# An antibody Fv against an AlpA family transcriptional regulator

The site on this AlpA family regulator from Burkholderiales posed a problem of mixed chemistry. Basic and polar side chains lay beside aromatic and aliphatic ones, across a helix and nearby loops, so a binder had to accommodate both charge and nonpolar surface.

Target sequence: MNPPTQITYPAGALLRVSQICRNTKTGQPGLLPINRATWYKWIAAGRVPEGRKLGEKTTVWPIEQVLNIGHAADA

Starting Fv: VH: EVQLVQSGGDLVQPGGSLRLSCAVSGFTFSSYAMTWVRQAPGRGLEWVSLIEKSGTTYYADSVKGRFTISRDNSKNTLYLQMNSLRVEDTAVYYCARSDGDDPDDLYFEYWGQGTLVTVSS VL: DIQMTQSPSALSASVGDRVTITCQASQDIRMVLNWYQQKPGKAPKLLIYDADMLDTGVPSRFSGGGSGTDFTFTISSLQPEDIATYYCHQAMKYPLTFGQGTKVELK

Backbone model:
């Protein structure tokens, strides 16, 4: 029995989509059990906030934002 | 090995009906969304319809009300029922599997071999 | 509906040339865009998913990039087996739509 893969980041970490989402084709784990396409569709639907750009090709999200997915407090 | 084997292509008259089949093997059929994509002779690819693993269906406007996508998980078979056929429906029809284990993974890695549907007087 | 416009419609290139194809979406599709290769008489073959991810077994000379509305597909060094028609495909919204295709031929 193989132990599950665990991904941990320090508080305040800024994460790229490749760190947030899993990739089932490559086997790369993600913080969430969803693929990139789902993440982008959630952003478009307003379920996830827009990312912050660090550069022209680098968009990031704070880890606290990612971990709060599904916490639909009285919005 | 993932395989998608198509059948049911034919020559039909305008207004006629035809059912296409796509028999699959090598994967758990019930776990994947399936799609139909067509290509008129000498033309580009056109998405036709998709059925999610949940059974939810989607259609291109050009075929809504005339075509019905369905699946029979017990037979590992995808179907496209085509009614009220028109000359502009003439195309090679491909079935394809959506790749990934998310319901929103809509990139198509595995395709059937294609089957020709000709609608002509 | 989201319209996908490819440029050019056709191109001729020599073996070893760098080939670039562009795809423009009529609306923001983030990175939910795929690239397919199709040879005459064959089903399409997925090359790139999610704008920049190479499918398993696809040679590294193929690459994709872009986000939002403007996307590129590049063959860094054209090989004879790359002669085909290439299609972009957006999967952000239904109806799913393809670009019109770009035919790549040997010069």
């Amino acid at each position: 029995m193989n132990p599950p893969t665990q991904i941990t980041y320090p508080a305040g970490a800024l994460l790229r989509v490749s760190q947030i989402c899993r990739n089932t084709k490559t086997g790369q784990p993600g913080l969430l059990p969803i693929n990139r396409a789902t993440w982008y569709k959630w952003i478009a639907a307003g379920r996830v906030p827009e990312g912050r750009k660090l550069g022209e090709k680098t968009t990031v999200w704070p880890i606290e934002q990612v971990l709060n997915i599904g916490h639909a407090a009285d919005a | 090995e993932v395989q998608l084997v198509q059948s049911g292509g034919d020559l039909v008259q305008p207004g006629g009906s035809l059912r296409l089949s796509c028999a699959v093997s090598g994967f758990t059929f019930s776990s994947y969304a399936m799609t139909w994509v067509r290509q008129a002779p000498g033309r580009g690819l056109e998405w036709v319809s998709l059925i999610e693993k949940s059974g939810t269906t989607y259609y291109a406007d050009s075929v809504k009300g005339r075509f019905t996508i369905s699946r029979d998980n017990s037979k590992n078979t995808l179907y496209l029922q085509m009614n009220s056929l028109r000359v502009e429906d003439t195309a090679v029809y491909y079935c394809a599997r959506s790749d990934g284990d998310d319901p929103d993974d809509l990139y198509f890695e595995y395709w059937g071999q294609g089957t020709l549907v000709t609608v002509s007087s | 509906d989201i319209q996908m416009t490819q440029s050019p419609s056709a191109l001729s290139a020599s073996v070893g040339d760098r080939v670039t194809i562009t795809c423009q979406a009529s609306q923001d599709i983030r990175m939910v865009l795929n690239w397919y290769q199709q040879k005459p008489g064959k089903a399409p073959k997925l090359l790139i998913y999610d704008a920049d991810m190479l499918d398993t077994g696809v040679p590294s000379r193929f690459s994709g990039g872009g986000s939002g509305t403007d996307f590129t597909f590049t063959i860094s060094s054209l090989q004879p087996e790359d002669i085909a028609t290439y299609y972009c495909h957006q999967a952000m919204k239904y109806p799913l739509t393809f670009g019109q295709g770009t035919k790549v031929e040997l010069k």

Every structure and every change in binding was predicted by computation, and none was confirmed by measurement. Numbering is sequential along each chain, rather than following an antibody scheme. Binder residues are marked VH or VL, and unmarked residues belong to the target.

At the outset, acidic CDR-H3 faced Arg22, Lys25 and Asn35 in the target's loops, while VL covered much of the helix running from Arg36 to Ala44. Each step began from the best design so far.

## 1. VL valine 32 to leucine

VL Val32, in CDR-L1, rested on Ala37 and Tyr40. With leucine introduced, the predicted verdict for binding was improvement, and the substitution was kept. Leucine also reached Lys41, and VH Asp104 settled against Ala37. The extra carbon probably filled spare room along the helix.

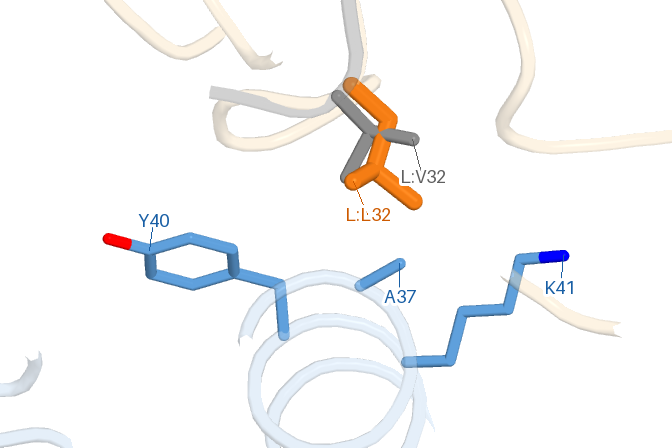
VL valine 32 to leucine beside Ala37, Tyr40 and Lys41, with the old side chain gray, the new one orange and target residues blue. In every panel, a dashed line is a polar contact in that particular model; the text counts only contacts that most of the models share.

## 2. VL methionine 31 to phenylalanine

VL Met31, in CDR-L1, lay against Tyr40. When the binder was altered to carry phenylalanine, its modelled grip was greatly loosened. No reliable binding geometry emerged, though a rigid ring may fit poorly where methionine could bend.

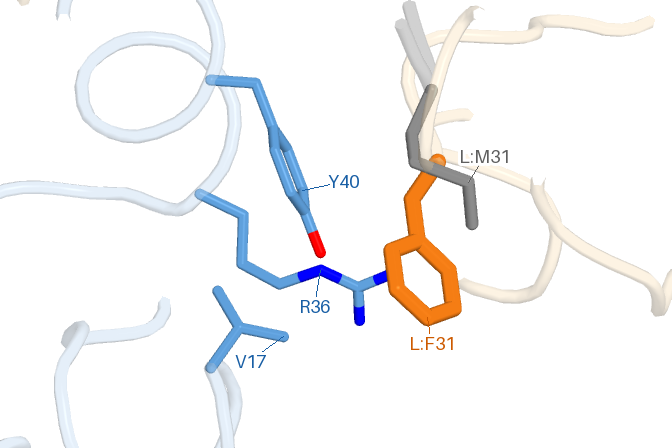
VL methionine 31 to phenylalanine, with Val17, Arg36 and Tyr40.

## 3. VL tyrosine 49 to arginine

The framework residue VL Tyr49 hydrogen-bonded to Asn23 and leaned on Lys25. As a result of the change to arginine, much predicted affinity was lost. The complex could not be modelled with confidence. Losing the ring and placing a positive charge beside Lys25 were both plausible causes.

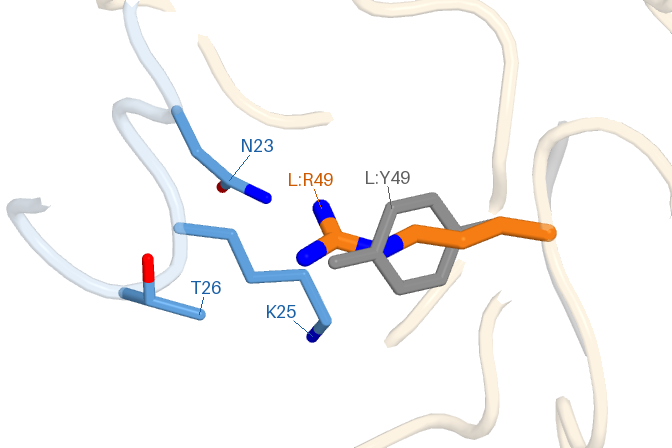
VL tyrosine 49 to arginine, overlaid on the earlier pose, with Asn23, Lys25 and Thr26.

## 4. VH aspartate 102 to glycine

VH Asp102, in CDR-H3, lay against Asn35 and hydrogen-bonded to its backbone and to Thr38. With glycine, binding was predicted to be far poorer. The variant's placement was uncertain. Glycine offers no side chain for such bonds and may also have made the loop too flexible.

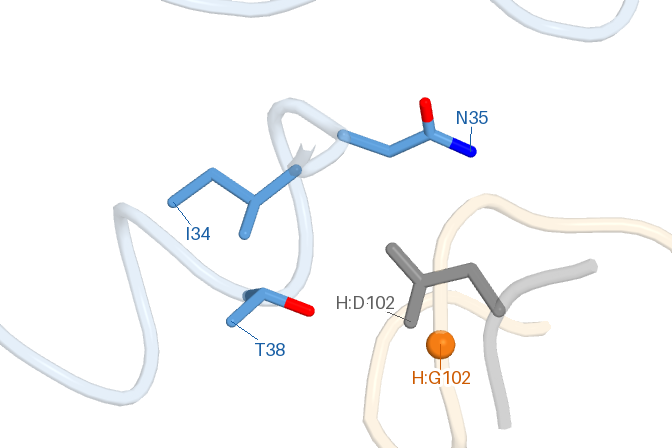
VH aspartate 102 to glycine, overlaid on the earlier pose, with Ile34, Asn35 and Thr38.

## 5. VL arginine 30 to tyrosine

VL Arg30, in CDR-L1, touched Tyr40 and formed a salt bridge with Glu50. Applied to the best design so far, tyrosine favored predicted binding and was retained. It spread across Tyr40, Ile43, Ala44 and Glu50 and hydrogen-bonded to the last. Broader nonpolar contact apparently outweighed losing both the salt bridge and the bond from VH Asp102 to the Asn35 backbone.

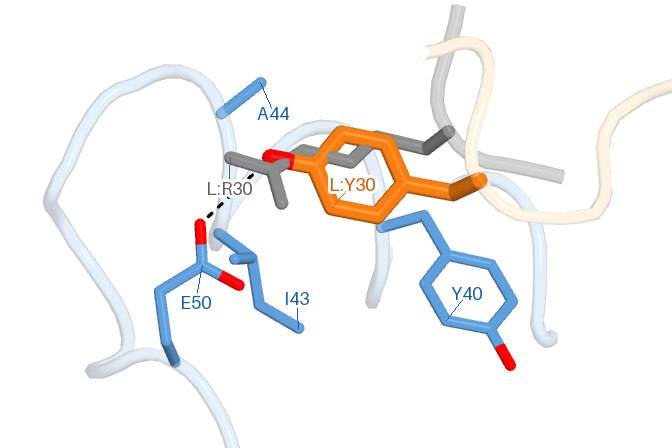
VL arginine 30 to tyrosine, with Tyr40, Ile43, Ala44 and Glu50.

## 6. VL leucine 32 to asparagine

VL Leu32 contacted Ala37, Tyr40 and Lys41. With asparagine introduced, the computed verdict was severe impairment. No dependable pose was found. Asparagine is close to leucine in size, suggesting that the difficulty lay in burying a polar amide against nonpolar surface.

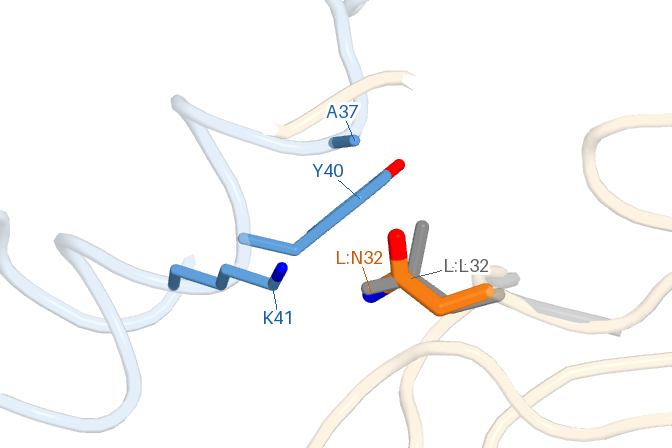
VL leucine 32 to asparagine, with Ala37, Tyr40 and Lys41.

## 7. VH aspartate 99 to asparagine and VL tyrosine 30 to leucine

VH Asp99, in CDR-H3, only grazed Lys25, while VL Tyr30 spanned Tyr40, Ile43, Ala44 and Glu50. The two substitutions greatly loosened the binder's predicted grip. VH Asn99 brushed Thr24 and Lys25, and VL Leu30 kept only Tyr40 and Ile43. VL Met92 left Lys41, although contacts formed elsewhere with Arg22 and Arg36. Either the shorter reach or the missing charge could have been responsible.

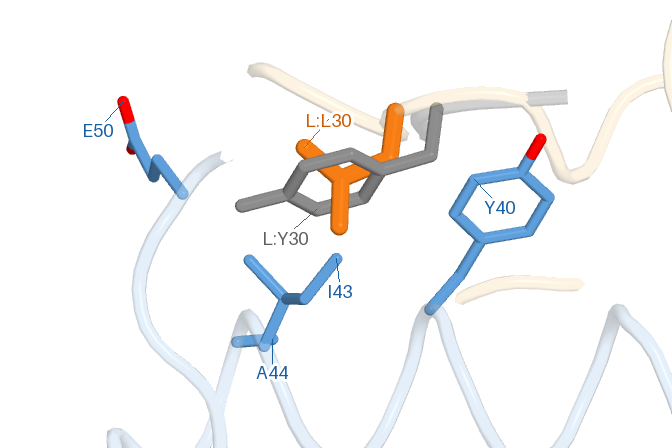
VL tyrosine 30 to leucine, with Tyr40, Ile43, Ala44 and Glu50.

## 8. VL tyrosine 30 to leucine and VL methionine 31 to leucine

Both original residues touched Tyr40, and VL Tyr30 extended to Ile43, Ala44 and Glu50. As a result of the pair, computed affinity fell steeply. The mode of binding was unresolved. Leucine at VL 30 was common to this step and the previous one, which made it a suspect, but it was never tested alone.

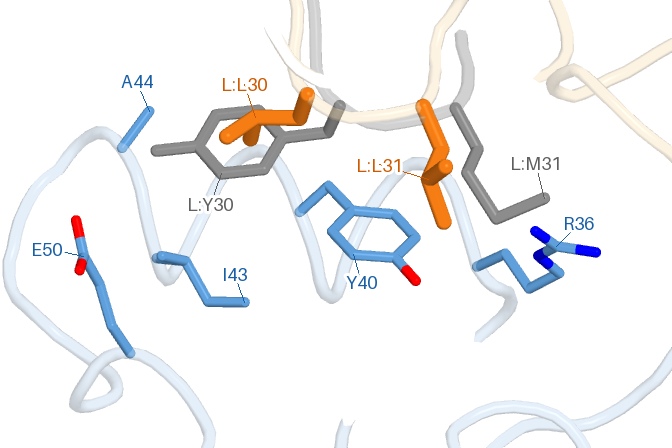
VL tyrosine 30 and methionine 31, each to leucine, with Arg36, Tyr40, Ile43, Ala44 and Glu50.

## 9. VL leucine 32 to tyrosine

VL Leu32 still sat against Ala37, Tyr40 and Lys41. With tyrosine, binding was expected to be much poorer. No convincing complex resulted. The ring was probably too bulky for a space that accepted valine and preferred leucine.

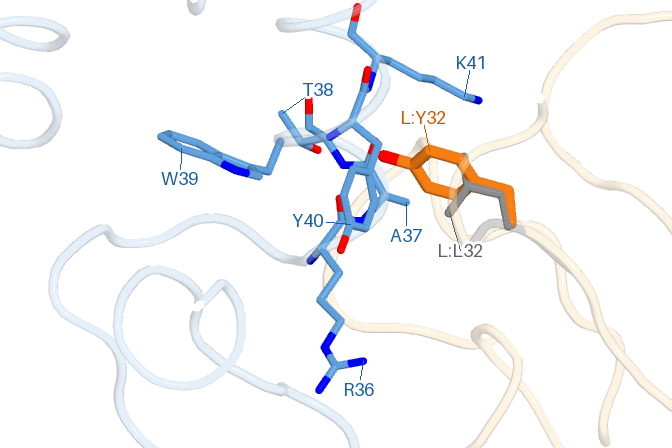
VL leucine 32 to tyrosine, overlaid on the earlier pose, with target residues Arg36 through Lys41.

## 10. VH aspartate 101 to threonine and VL aspartate 50 to tyrosine

VH Asp101, in CDR-H3, had no persistent target contact by this stage, and VL Asp50, in CDR-L2, scarcely met Arg36. Applied together, the substitutions favored modelled binding, and both were carried forward. VH Thr101 made no steady contact either, but VL Tyr50 lay against Arg36 and VH Asp99 closed on Lys25. VL Asp52 lost its salt bridge to Arg36, and VH Asp102 its bond to Thr38. Aromatic rings pair well with arginine, although the credit could not be divided between the substitutions.

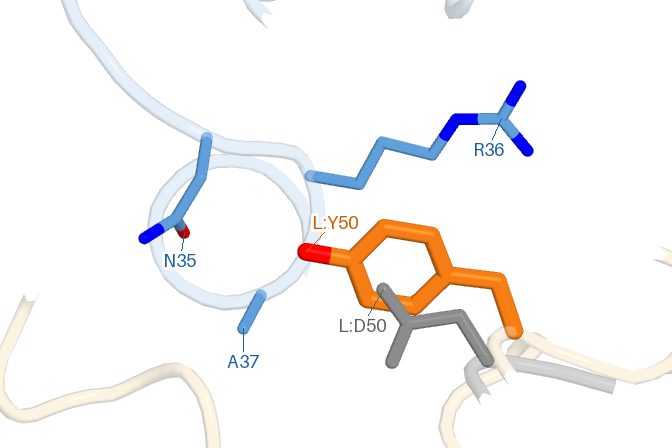
VL aspartate 50 to tyrosine, with Asn35, Arg36 and Ala37.

## 11. VH aspartate 105 to leucine and VL tyrosine 49 to aspartate

VH Asp105, in CDR-H3, touched and hydrogen-bonded to Asn35, while VL Tyr49 engaged Asn23 and Lys25. With both substitutions introduced, the predicted verdict was impairment. VH Leu105 touched Thr24 and Asn35, and VL Asp49 formed a salt bridge with Lys25, from which VH Asp99 withdrew. The new ion pair apparently could not repay the lost hydrogen bonds and ring contact.

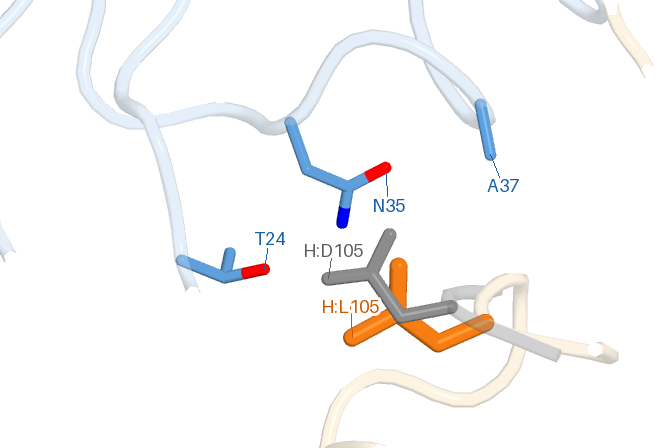
VH aspartate 105 to leucine, with Thr24, Asn35 and Ala37.

## 12. VL tyrosine 49 to leucine

VL Tyr49 offered its ring to Lys25 and a hydrogen bond to Asn23. Altered to leucine, the binder had a looser computed grip. Leucine kept the Lys25 contact but could not bond to Asn23. Nearby, VH Asp99 left Lys25, and VH Asp104 traded its Lys41 salt bridge for a backbone hydrogen bond. Together with steps 3 and 11, this suggested a need for tyrosine's combination of ring and hydroxyl.

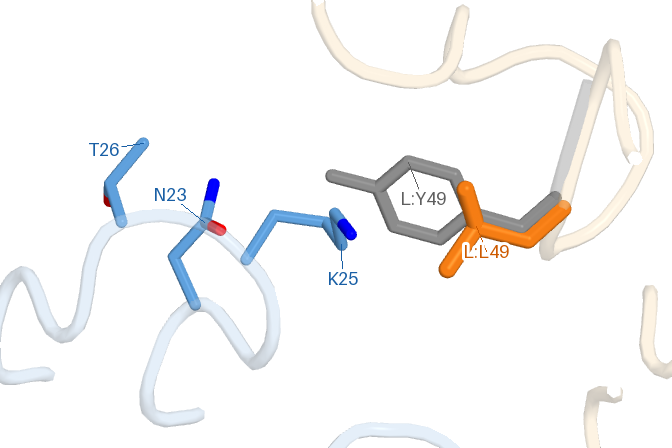
VL tyrosine 49 to leucine, with Asn23, Lys25 and Thr26.

## 13. VL tyrosine 50 to isoleucine

VL Tyr50 rested on Arg36. As a result of the change to isoleucine, predicted affinity was lost. Isoleucine still touched Arg36, but VL Tyr49 lost its bond to Asn23 and VH Asp102 its packing on Asn35. A branched aliphatic group seemed a poorer partner for arginine than a flat ring.

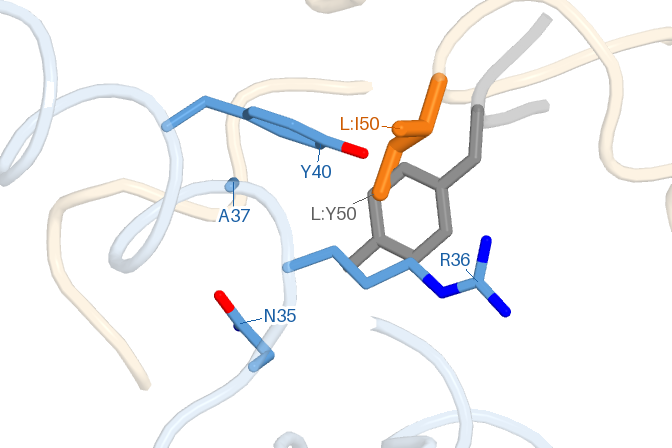
VL tyrosine 50 to isoleucine, with Asn35, Arg36, Ala37 and Tyr40.

## 14. VH aspartate 104 to phenylalanine

VH Asp104, in CDR-H3, touched Ala37, hydrogen-bonded to Thr38 and formed a salt bridge with Lys41. With phenylalanine, binding was predicted to be comparable, and aspartate stayed. The ring covered all three residues, while VH Asp102 shifted its hydrogen bond from Asn35 to Thr38. Nonpolar contact may have roughly replaced the polar bonds.

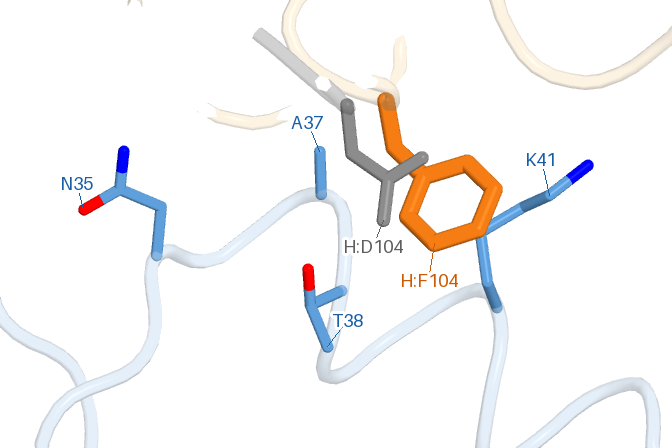
VH aspartate 104 to phenylalanine, with Asn35, Ala37, Thr38 and Lys41.

## 15. VL alanine 91 to phenylalanine

VL Ala91, in CDR-L3, had only marginal contact with Lys41. Applied to the best design so far, phenylalanine favored computed binding and was adopted. The ring merely skimmed Ala37 and Lys41, so its own contacts did not explain the gain. It may have repositioned CDR-H3: VH Thr101 and VH Asp105 gained hydrogen bonds to Thr24, and VH Asp104 took over the Asn35 bond from VH Asp102, although some packing on Lys41 was lost.

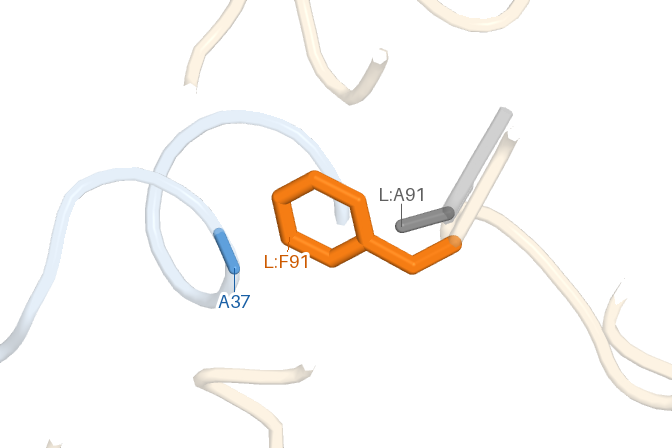
VL alanine 91 to phenylalanine, with Ala37.

## 16. VH aspartate 99 to glycine and VL tyrosine 50 to aspartate

VH Asp99 now lay against Lys25 in a salt bridge, and VL Tyr50 covered Arg36 and Ala37, bonding to the Ala37 backbone. With both substitutions introduced, the modelled verdict was impairment. VH Gly99 and VL Asp50 hardly reached Lys25 and Arg36, respectively. VL Asp52 regained its Arg36 salt bridge, but this apparently did not offset weakened contact at two positions.

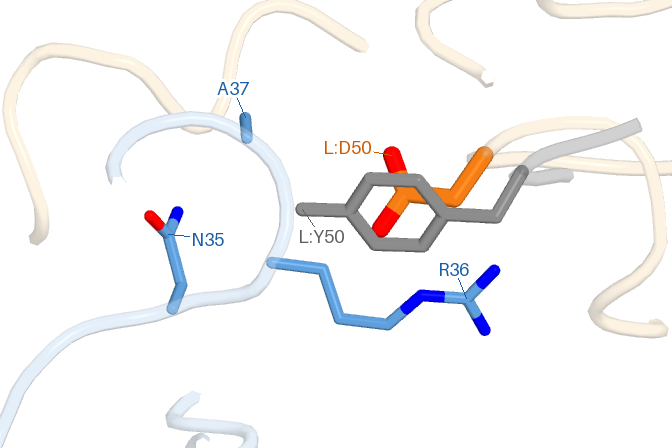
VL tyrosine 50 to aspartate, with Asn35, Arg36 and Ala37.

## 17. VH aspartate 99 to isoleucine

VH Asp99 met Lys25 through both packing and charge. When the binder was altered to carry isoleucine, its predicted grip was loosened. Packing survived, but the salt bridge vanished, as did the bonds from VH Thr101 to Thr24 and VH Asp104 to Asn35. The carboxylate probably mattered, consistent with the neutral replacements in steps 7 and 16.

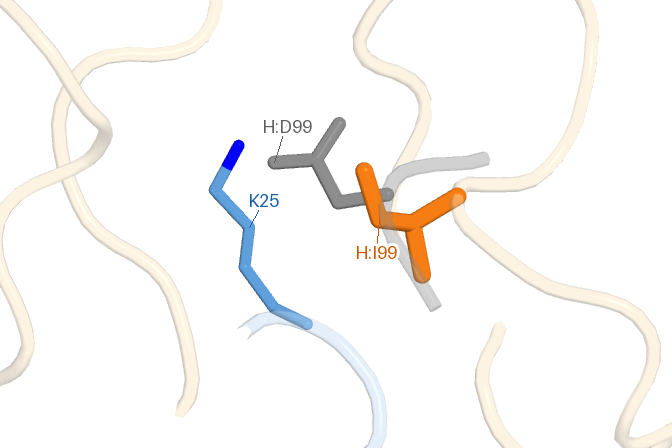
VH aspartate 99 to isoleucine, with Lys25.

## The resulting design

The best design overall came from step 15 and carried VH Thr101 with VL Tyr30, Leu32, Tyr50 and Phe91. It was predicted to bind far better than the starting Fv, with moderate confidence in the modelled interface.

Final Fv: VH: EVQLVQSGGDLVQPGGSLRLSCAVSGFTFSSYAMTWVRQAPGRGLEWVSLIEKSGTTYYADSVKGRFTISRDNSKNTLYLQMNSLRVEDTAVYYCARSDGTDPDDLYFEYWGQGTLVTVSS VL: DIQMTQSPSALSASVGDRVTITCQASQDIYMLLNWYQQKPGKAPKLLIYYADMLDTGVPSRFSGGGSGTDFTFTISSLQPEDIATYYCHQFMKYPLTFGQGTKVELK

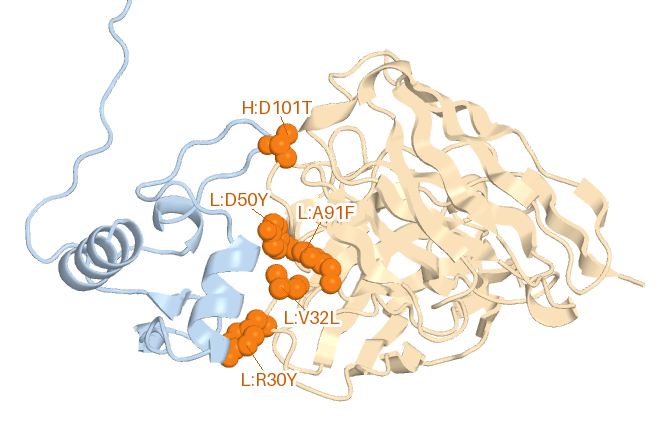
The whole final complex, with the target pale blue, the binder pale orange and side chains that differ from the start as orange spheres.

## What this target wants from a binder

Along the helix, the predictions favored well-fitted nonpolar and aromatic groups: tyrosine at VL 30 to span Tyr40, Ile43 and Ala44 while bonding to Glu50, methionine at VL 31 against Tyr40, leucine at VL 32 against Ala37, and tyrosine at VL 50 over Arg36. Phenylalanine at VL 91 seemed to help indirectly.

At the loops, they favored keeping acidic and hydrogen-bonding groups. Lys25 was surrounded by VH Asp99, VH Glu109 and VL Asp55, with the rings of VL Tyr49 and VH Tyr107 alongside. VH Asp102 engaged Arg22 and Asn35, and VH Asp105 bonded to Thr24 and Asn35. VH 104, at the start of the helix, accepted either aspartate or phenylalanine.

The predictions argued against phenylalanine at VL 31, polar or bulky groups at VL 32, glycine at VH 102, loss of charge at VH 99, and replacement of the tyrosines at VL 30, 49 and 50, especially by arginine beside Lys25. A salt bridge was not automatically the better contact, and where a tyrosine could offer both broad packing and a hydrogen bond, the models tended to prefer it.